# Tuning a nanobody against peptide deformylase

The target is a bacterial peptide deformylase: MSTLPILKWPDPRLAQPCAPVQDPGTLDQLVTDMFETMYAAPGRGLAAPQVGVMTRLFVMDAGWKTGEMTPLVCINPAIRSASEDLATGEEGCLSVPGVTAQVARARQITLGFTDLSGQPQELALSGAAAIIAQHELDHLDGVMHFDRLEEAARAALLAEYDRARGA

The starting nanobody, numbered sequentially rather than by an antibody scheme, is: QVQLVESGGGLVQAGGSLRLSCAASGFSSRGLFMGWYRQAPGKQRELVAAIILDRLPNYADFVKGRFTISRGNAKNTVYLQMNSLSVEDTAVYYCATVSQSVLDNDLSRYWGQGTQVTVSS

Modelled complex:
Amino acid sequence: MSTLPILKWPDPRLAQPCAPVQDPGTLDQLVTDMFETMYAAPGRGLAAPQVGVMTRLFVMDAGWKTGEMTPLVCINPAIRSASEDLATGEEGCLSVPGVTAQVARARQITLGFTDLSGQPQELALSGAAAIIAQHELDHLDGVMHFDRLEEAARAALLAEYDRARGA
Amino acid sequence: QVQLVESGGGLVQAGGSLRLSCAASGFSSRGLFMGWYRQAPGKQRELVAAIILDRLPNYADFVKGRFTISRGNAKNTVYLQMNSLSVEDTAVYYCATVSQSVLDNDLSRYWGQGTQVTVSS
């Protein structure tokens, strides 16, 4: 077990789509390292491209910061359905430290994925879990949370980020 | 159906040790998470320790190195070794897991019935 380096924007891997996982049985060590990395950061979600692994895998745990641990591993995830009802909320990203964005997401989704045993799963997610899953799924498509903003808000956030990191 | 059965609780003097065990059954796929929670009278249930993928332990701050979570050779068994117990550790201890079952179509937390730990001064 070890923590992994978290890639920071503008690393080009963060903007690239990831390849499907073909053999979930090979992922135990990577998944363990991703959870350790996420908890240590700290974060509630982490996608494989954020640690330089360009495969369709993310981990999350919506409740761990309040003592209600709900770890989840999503391999080859896809949204099967999403509510028309949206919530706008503040999102941070481990790959864009020091800034946050106000992002609109579906309040409820049905998420399909493969688990570590290779079995297909479907979960109805709401609240924080729905928001986190949508954020992490975007990473697998090379989409950052700031890509969901209007252009002026996006530019302002990236300028703030450049100032925060001394660029 | 997912079932969790705790054992190993009891009465122990302060400074003593107990080992709790939890046997889980009824999973349709591999369990990712096994953990221990506790609830003292009049308090909210709180995390004590958890283990993810048989590998990554996580402990509440109040544990302070006194407790160790581990998996047994049987993949559906988890243990909590509790050393240097104090009166503040008196509580019902619950085993917990989270299911990602296709048939449930829901992210559900499952609880055992609990096992009482009583620490006398």

Every structure and every change in binding described here is a computed prediction, with no measurement behind it.

## 1. What does L32P do in CDR1?

L32P is expected to reduce affinity, so the starting design remains the incumbent, the best so far. The binder's L32 rests against the target's P71, L72 and V73, whereas proline only grazes P71. Its ring folds back onto the backbone and probably lacks the reach to cover this hydrophobic stretch.

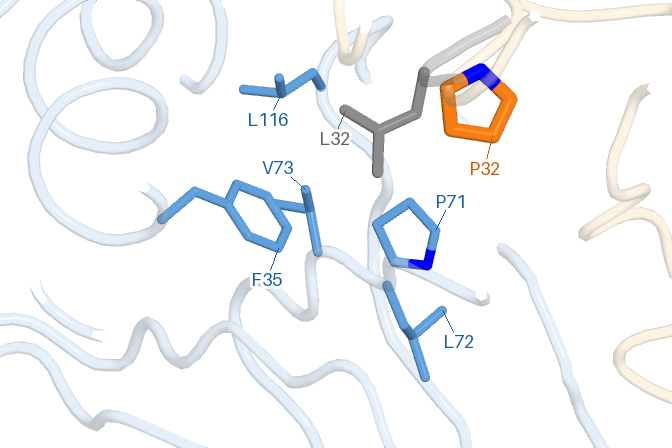
L32P beside target residues P71, L72 and V73, with the old side chain in gray, the new one in orange and the target in blue. These views use one predicted model apiece and draw its polar contacts as dashes; the text follows the consensus of the predictions, so the two can differ.

## 2. How does R55K fare in CDR2?

The calculation is indifferent to R55K, and arginine stays. Lysine keeps the hydrogen bond to the target's Q29 and the packing against T32, but gives up contact with M1 and D28. Those extra contacts appear to count for little.

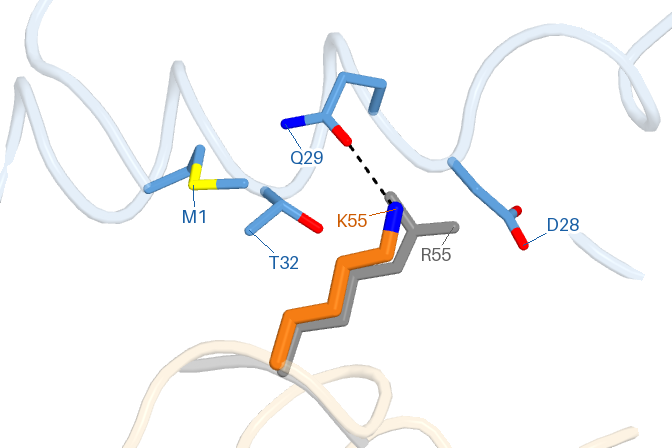
R55K with target residues M1, D28, Q29 and T32.

## 3. What comes of F33Y+Q100T?

This pair is expected to hurt and is dropped. Tyrosine at binder position 33 lies against the target's M69 and P71, as phenylalanine does. In CDR3, threonine at 100 still meets the target's L72, but the backbone hydrogen bond to Q121 disappears. That loss may contribute, though the effects of the two mutations cannot be separated.

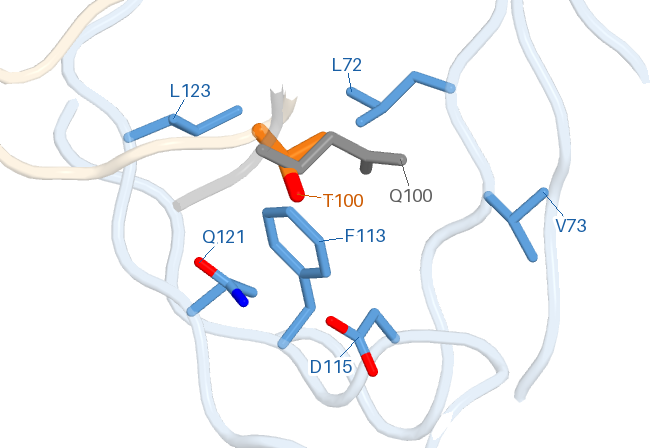
Q100T among target residues including L72, Q121 and L123.

## 4. Does N105H make a difference in CDR3?

N105H leaves predicted affinity about where it was and is not kept. Asparagine only brushes the target's E122, L123 and A124, and histidine finds no lasting contact, so there seems to be little to lose here.

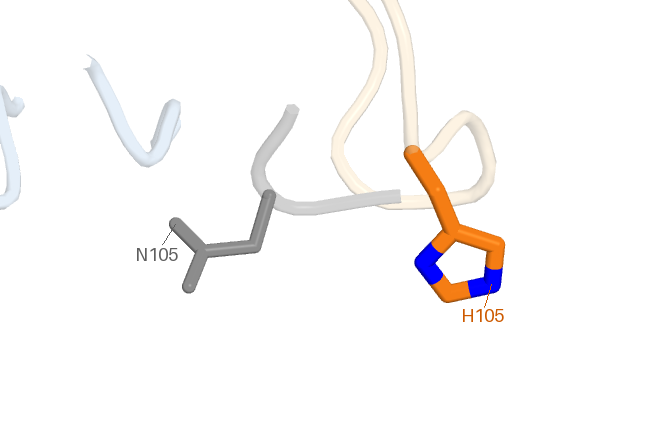
N105H, with the old binder laid onto the new pose and no target residue near enough to draw.

## 5. What happens with L32M+L56F?

The calculation strongly disfavors L32M+L56F, and both leucines stay. In the incumbent, L32 covers the target's P71, L72 and V73, while L56 in CDR2 nestles against its M1, F35, E36 and Y39. The mutant cannot be placed reliably on the target, so its contacts offer no explanation. Reshaping two hydrophobic anchors at once may spoil the fit.

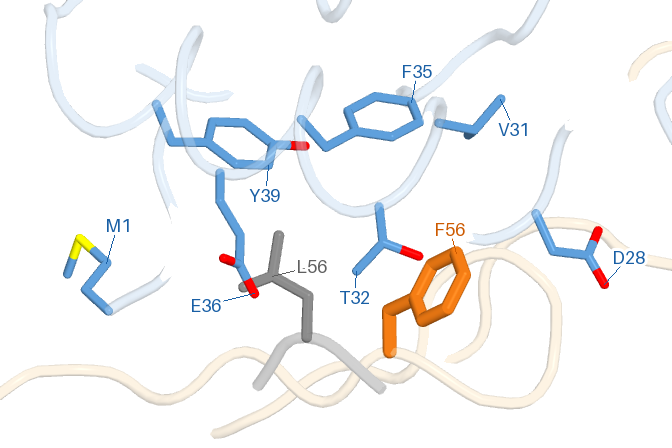
L56F with target residues including M1, F35, E36 and Y39.

## 6. What does S101R bring to CDR3?

S101R is expected neither to help nor to hurt, and the incumbent stands. Serine skims the target's Q121, and the much longer arginine merely skims Q121 and L123. The added charge finds no salt bridge.

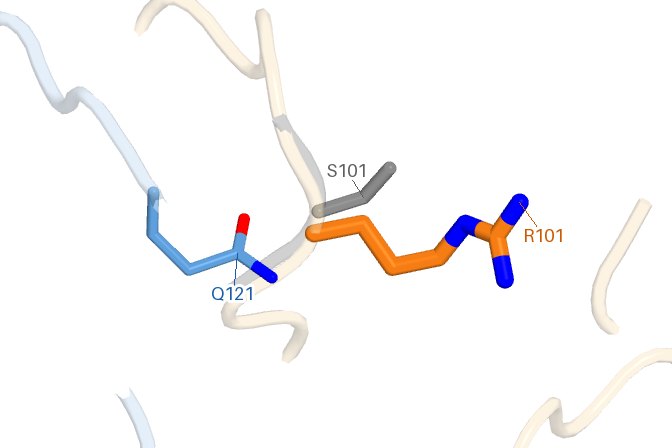
S101R next to the target's Q121.

## 7. How does CDR1 take S29N?

Predicted affinity is essentially unchanged by S29N, so serine is retained. Its hydrogen bond to the target's D115 gives way to glancing contacts with D115 and S117, while the binder's L107 picks up the target's T70. Either the bond is worth little or the new packing offsets its loss.

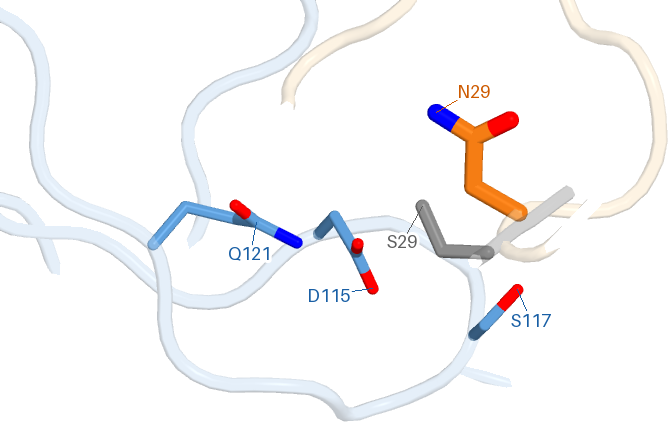
S29N near target residues D115, S117 and Q121.

## 8. What is the effect of N58F in CDR2?

N58F is expected to enhance affinity, and this design becomes the incumbent. Asparagine contacts only the target's M69, while phenylalanine reaches both M69 and W64. An aromatic ring is a natural partner for methionine and tryptophan, and probably covers this nonpolar surface better than a small amide can. Elsewhere, the binder's R55 gains a salt bridge to the target's D28.

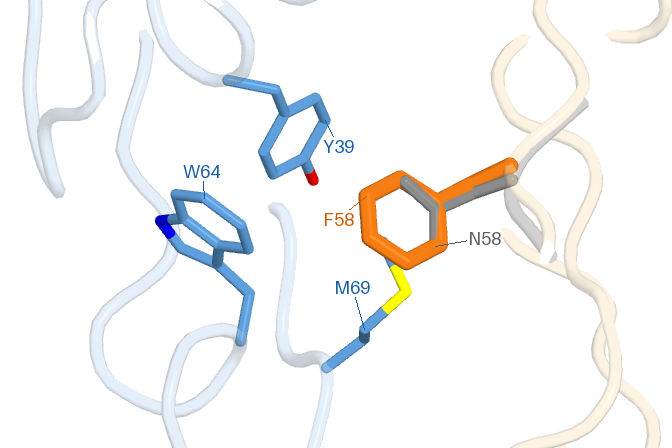
N58F with target residues Y39, W64 and M69.

## 9. Does S101K change the picture?

With F58 in place, S101K is neither favored nor disfavored by the calculation and is set aside. Serine lightly touches the target's E122 and L123, and lysine adds only a similarly faint contact with Q121. As with arginine, a long positive side chain appears to have nothing to grip here.

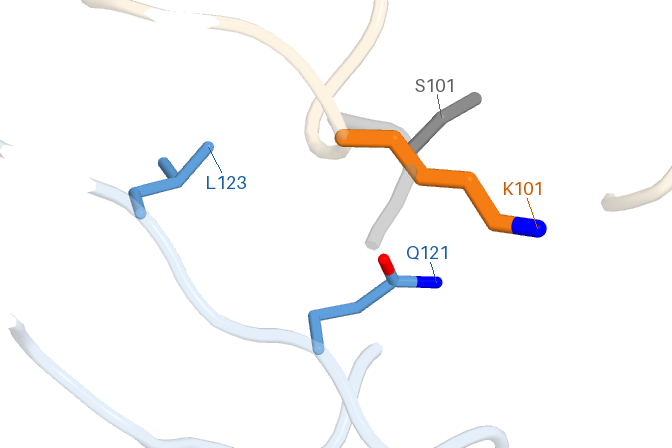
S101K beside target residues Q121 and L123.

## 10. Where does L56F+D106N land?

This combination is expected to reduce affinity, so the N58F design carries on. Leucine 56 meets the target's M1, F35, E36 and Y39, but phenylalanine trades them all for T32. Binder position 106 barely reaches the target's A124 before or after.

The neighbors adjust too. The binder's L53 gains the target's F35 and V73, and F58 gains Y39, but R30 loses its bonds to the target's D28 and S117, and L32 slips off V73. A poorly fitting ring is the likelier culprit, consistent with design 5, although L56F is never tested alone.

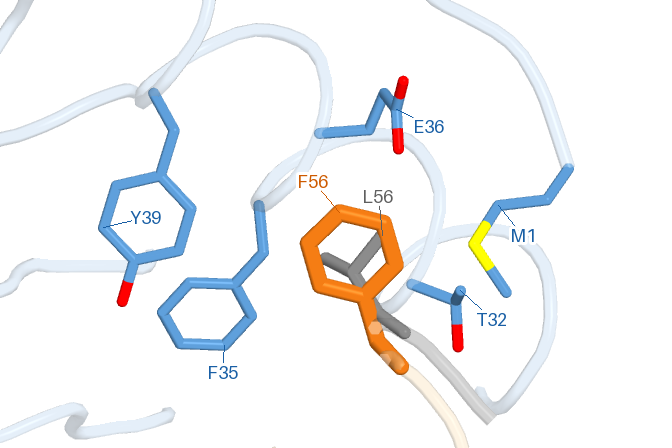
L56F with target residues M1, T32, F35, E36 and Y39.

## 11. What follows from L53G in CDR2?

L53G is expected to hurt badly and is discarded. The incumbent's L53 sits against the target's V31, T32 and L116, whereas glycine makes just a backbone hydrogen bond to S117.

The nanobody also shifts. Its L56 moves onto the target's V31 and L116, its L32 loses P71 and gains Q121, and its R30 lets go of D28 and S117. This suggests that the leucine side chain helps set the position of the whole binder.

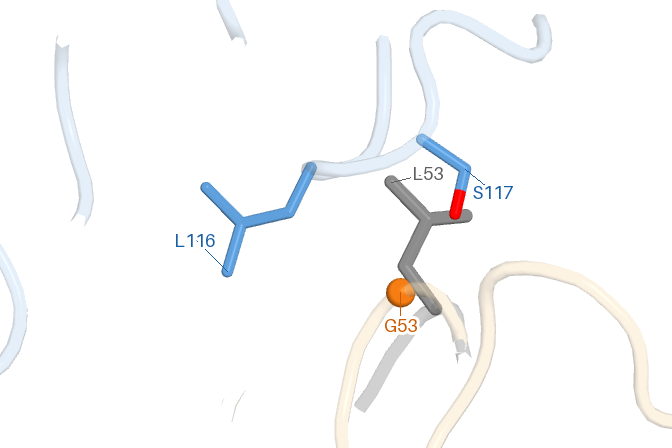
L53G near target residues L116 and S117, with the old binder laid onto the new pose.

## 12. And what about L53G+P57A?

The pair is heavily disfavored by the calculation, leaving the incumbent in place. Glycine again gives up the target's V31, T32 and L116 and now hardly reaches S117, while alanine loses proline's contact with the target's M1. Hydrogen bonds from the binder's Y37 and R55 also vanish, as does L32's packing on the target's L72. Since L53G alone has a large predicted cost, P57A's share is unclear.

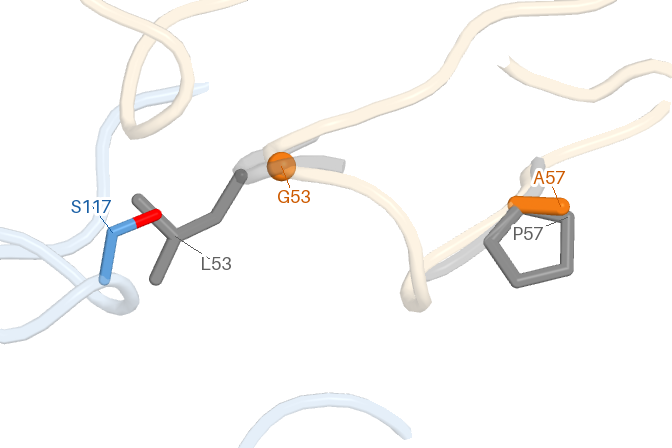
L53G+P57A near the target's S117, with the old binder laid onto the new pose.

## 13. How does Q100L play out in CDR3?

The calculation favors Q100L, which joins N58F in the new incumbent. Glutamine leans on the target's L72, while leucine lies against Q121 and L123. Its hydrocarbon side chain plausibly suits this strand surface, where the shorter, polar threonine of design 3 makes no such contacts.

Elsewhere, the binder's L53 and N105 gain packing on the target's F35 and E122, respectively. The predicted improvement comes despite R30 losing its backbone hydrogen bond to the target's S117, and R55 its salt bridge to D28.

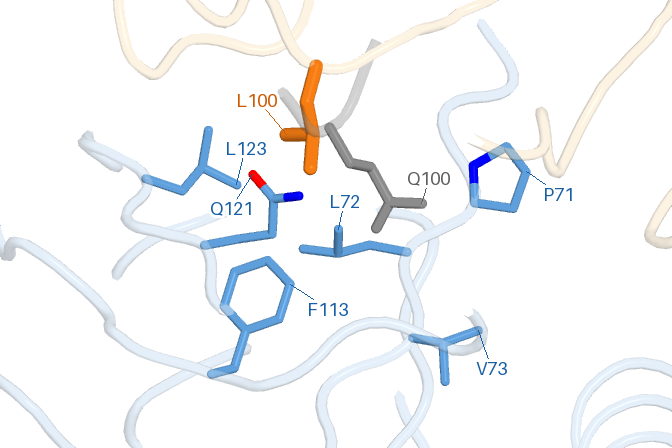
Q100L among target residues including L72, F113, Q121 and L123.

## 14. What does I52L mean for CDR2?

I52L is expected to reduce affinity, so isoleucine stays. Both isomers touch the target's F35 and P71, with leucine exchanging M69 for Y39. However, the binder's L53 and N105 lose their newly gained contacts with F35 and E122. The local swap explains little by itself, but different branching may alter how the other residues settle.

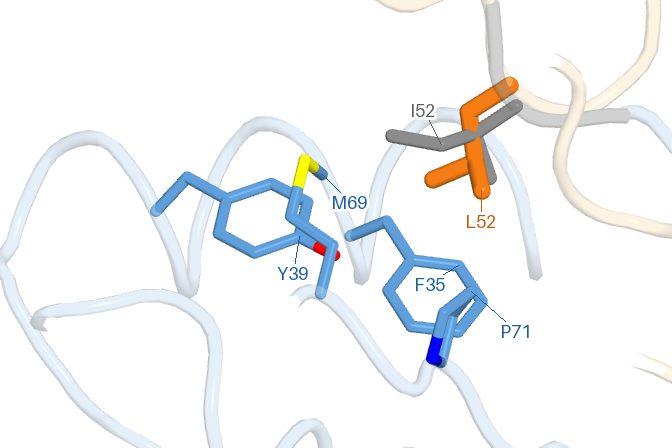
I52L with target residues F35, Y39, M69 and P71.

## 15. How does CDR3 respond to D106S+L107I?

Together these mutations are expected to help, and both are kept. Isoleucine 107 retains leucine's contact with the target's L123 and adds T70, to which the binder's R109 now also forms a hydrogen bond. Position 106 stays on the fringe, brushing the target's L123 and A124 as aspartate and only L123 as serine. Closer engagement of T70 is a plausible reason, but neither mutation can be credited alone.

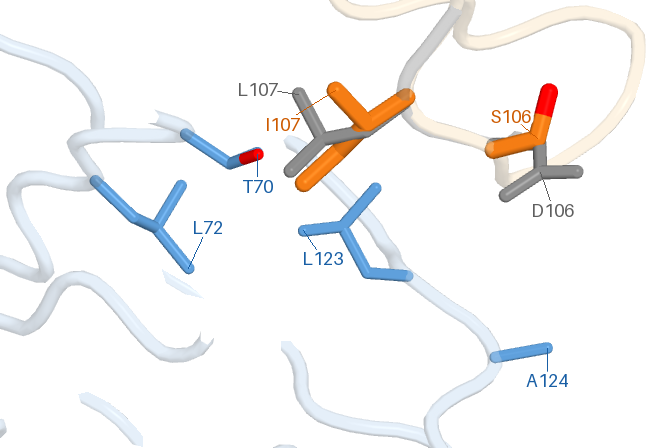
D106S+L107I with target residues T70, L72, L123 and A124.

## What does this target want from a binder?

The best design overall carries N58F+Q100L+D106S+L107I. The calculation favors it strongly over the start, and its interface is modelled with confidence.

Its sequence is: QVQLVESGGGLVQAGGSLRLSCAASGFSSRGLFMGWYRQAPGKQRELVAAIILDRLPFYADFVKGRFTISRGNAKNTVYLQMNSLSVEDTAVYYCATVSLSVLDNSISRYWGQGTQVTVSS

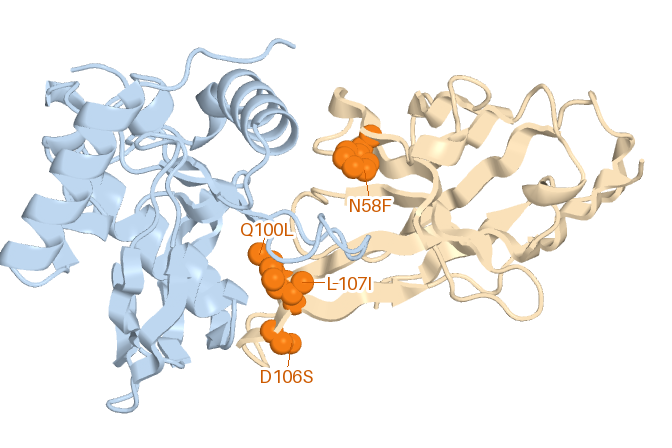
The final complex, with the target in pale blue, the binder in pale orange and the side chains that differ from the start as orange spheres.

The predictions favor a broad hydrophobic interface with closely fitted side chains. In CDR2, that means aliphatic residues against the target's helical surface: I52 and L56 on its F35 and Y39, and L53 on its V31, T32 and nearby L116. An aromatic residue at binder position 58 extends the coverage to the target's W64 and M69. In CDR1, L32 and F33 cover the target's M69 and P71 through V73. In CDR3, the favored design brings nonpolar L100 and I107 to the target's L123, with I107 tested only alongside S106.

Polar contacts surround this core. The binder's R30 and R109 form salt bridges with the target's D28 and E68, respectively. Its Y37 and N105 hydrogen-bond to the target's backbone, and either arginine or lysine at binder position 55 can reach the target's Q29. The substitutions tried at binder positions 29, 101 and 105 make little predicted difference.

The calculations argue against stripping the side chain from position 53, putting proline at 32 or changing the branching at 52. They also disfavor F33Y+Q100T and both pairs containing L56F. What they favor is keeping the shapes of the central aliphatic residues while adding nonpolar contact beside them.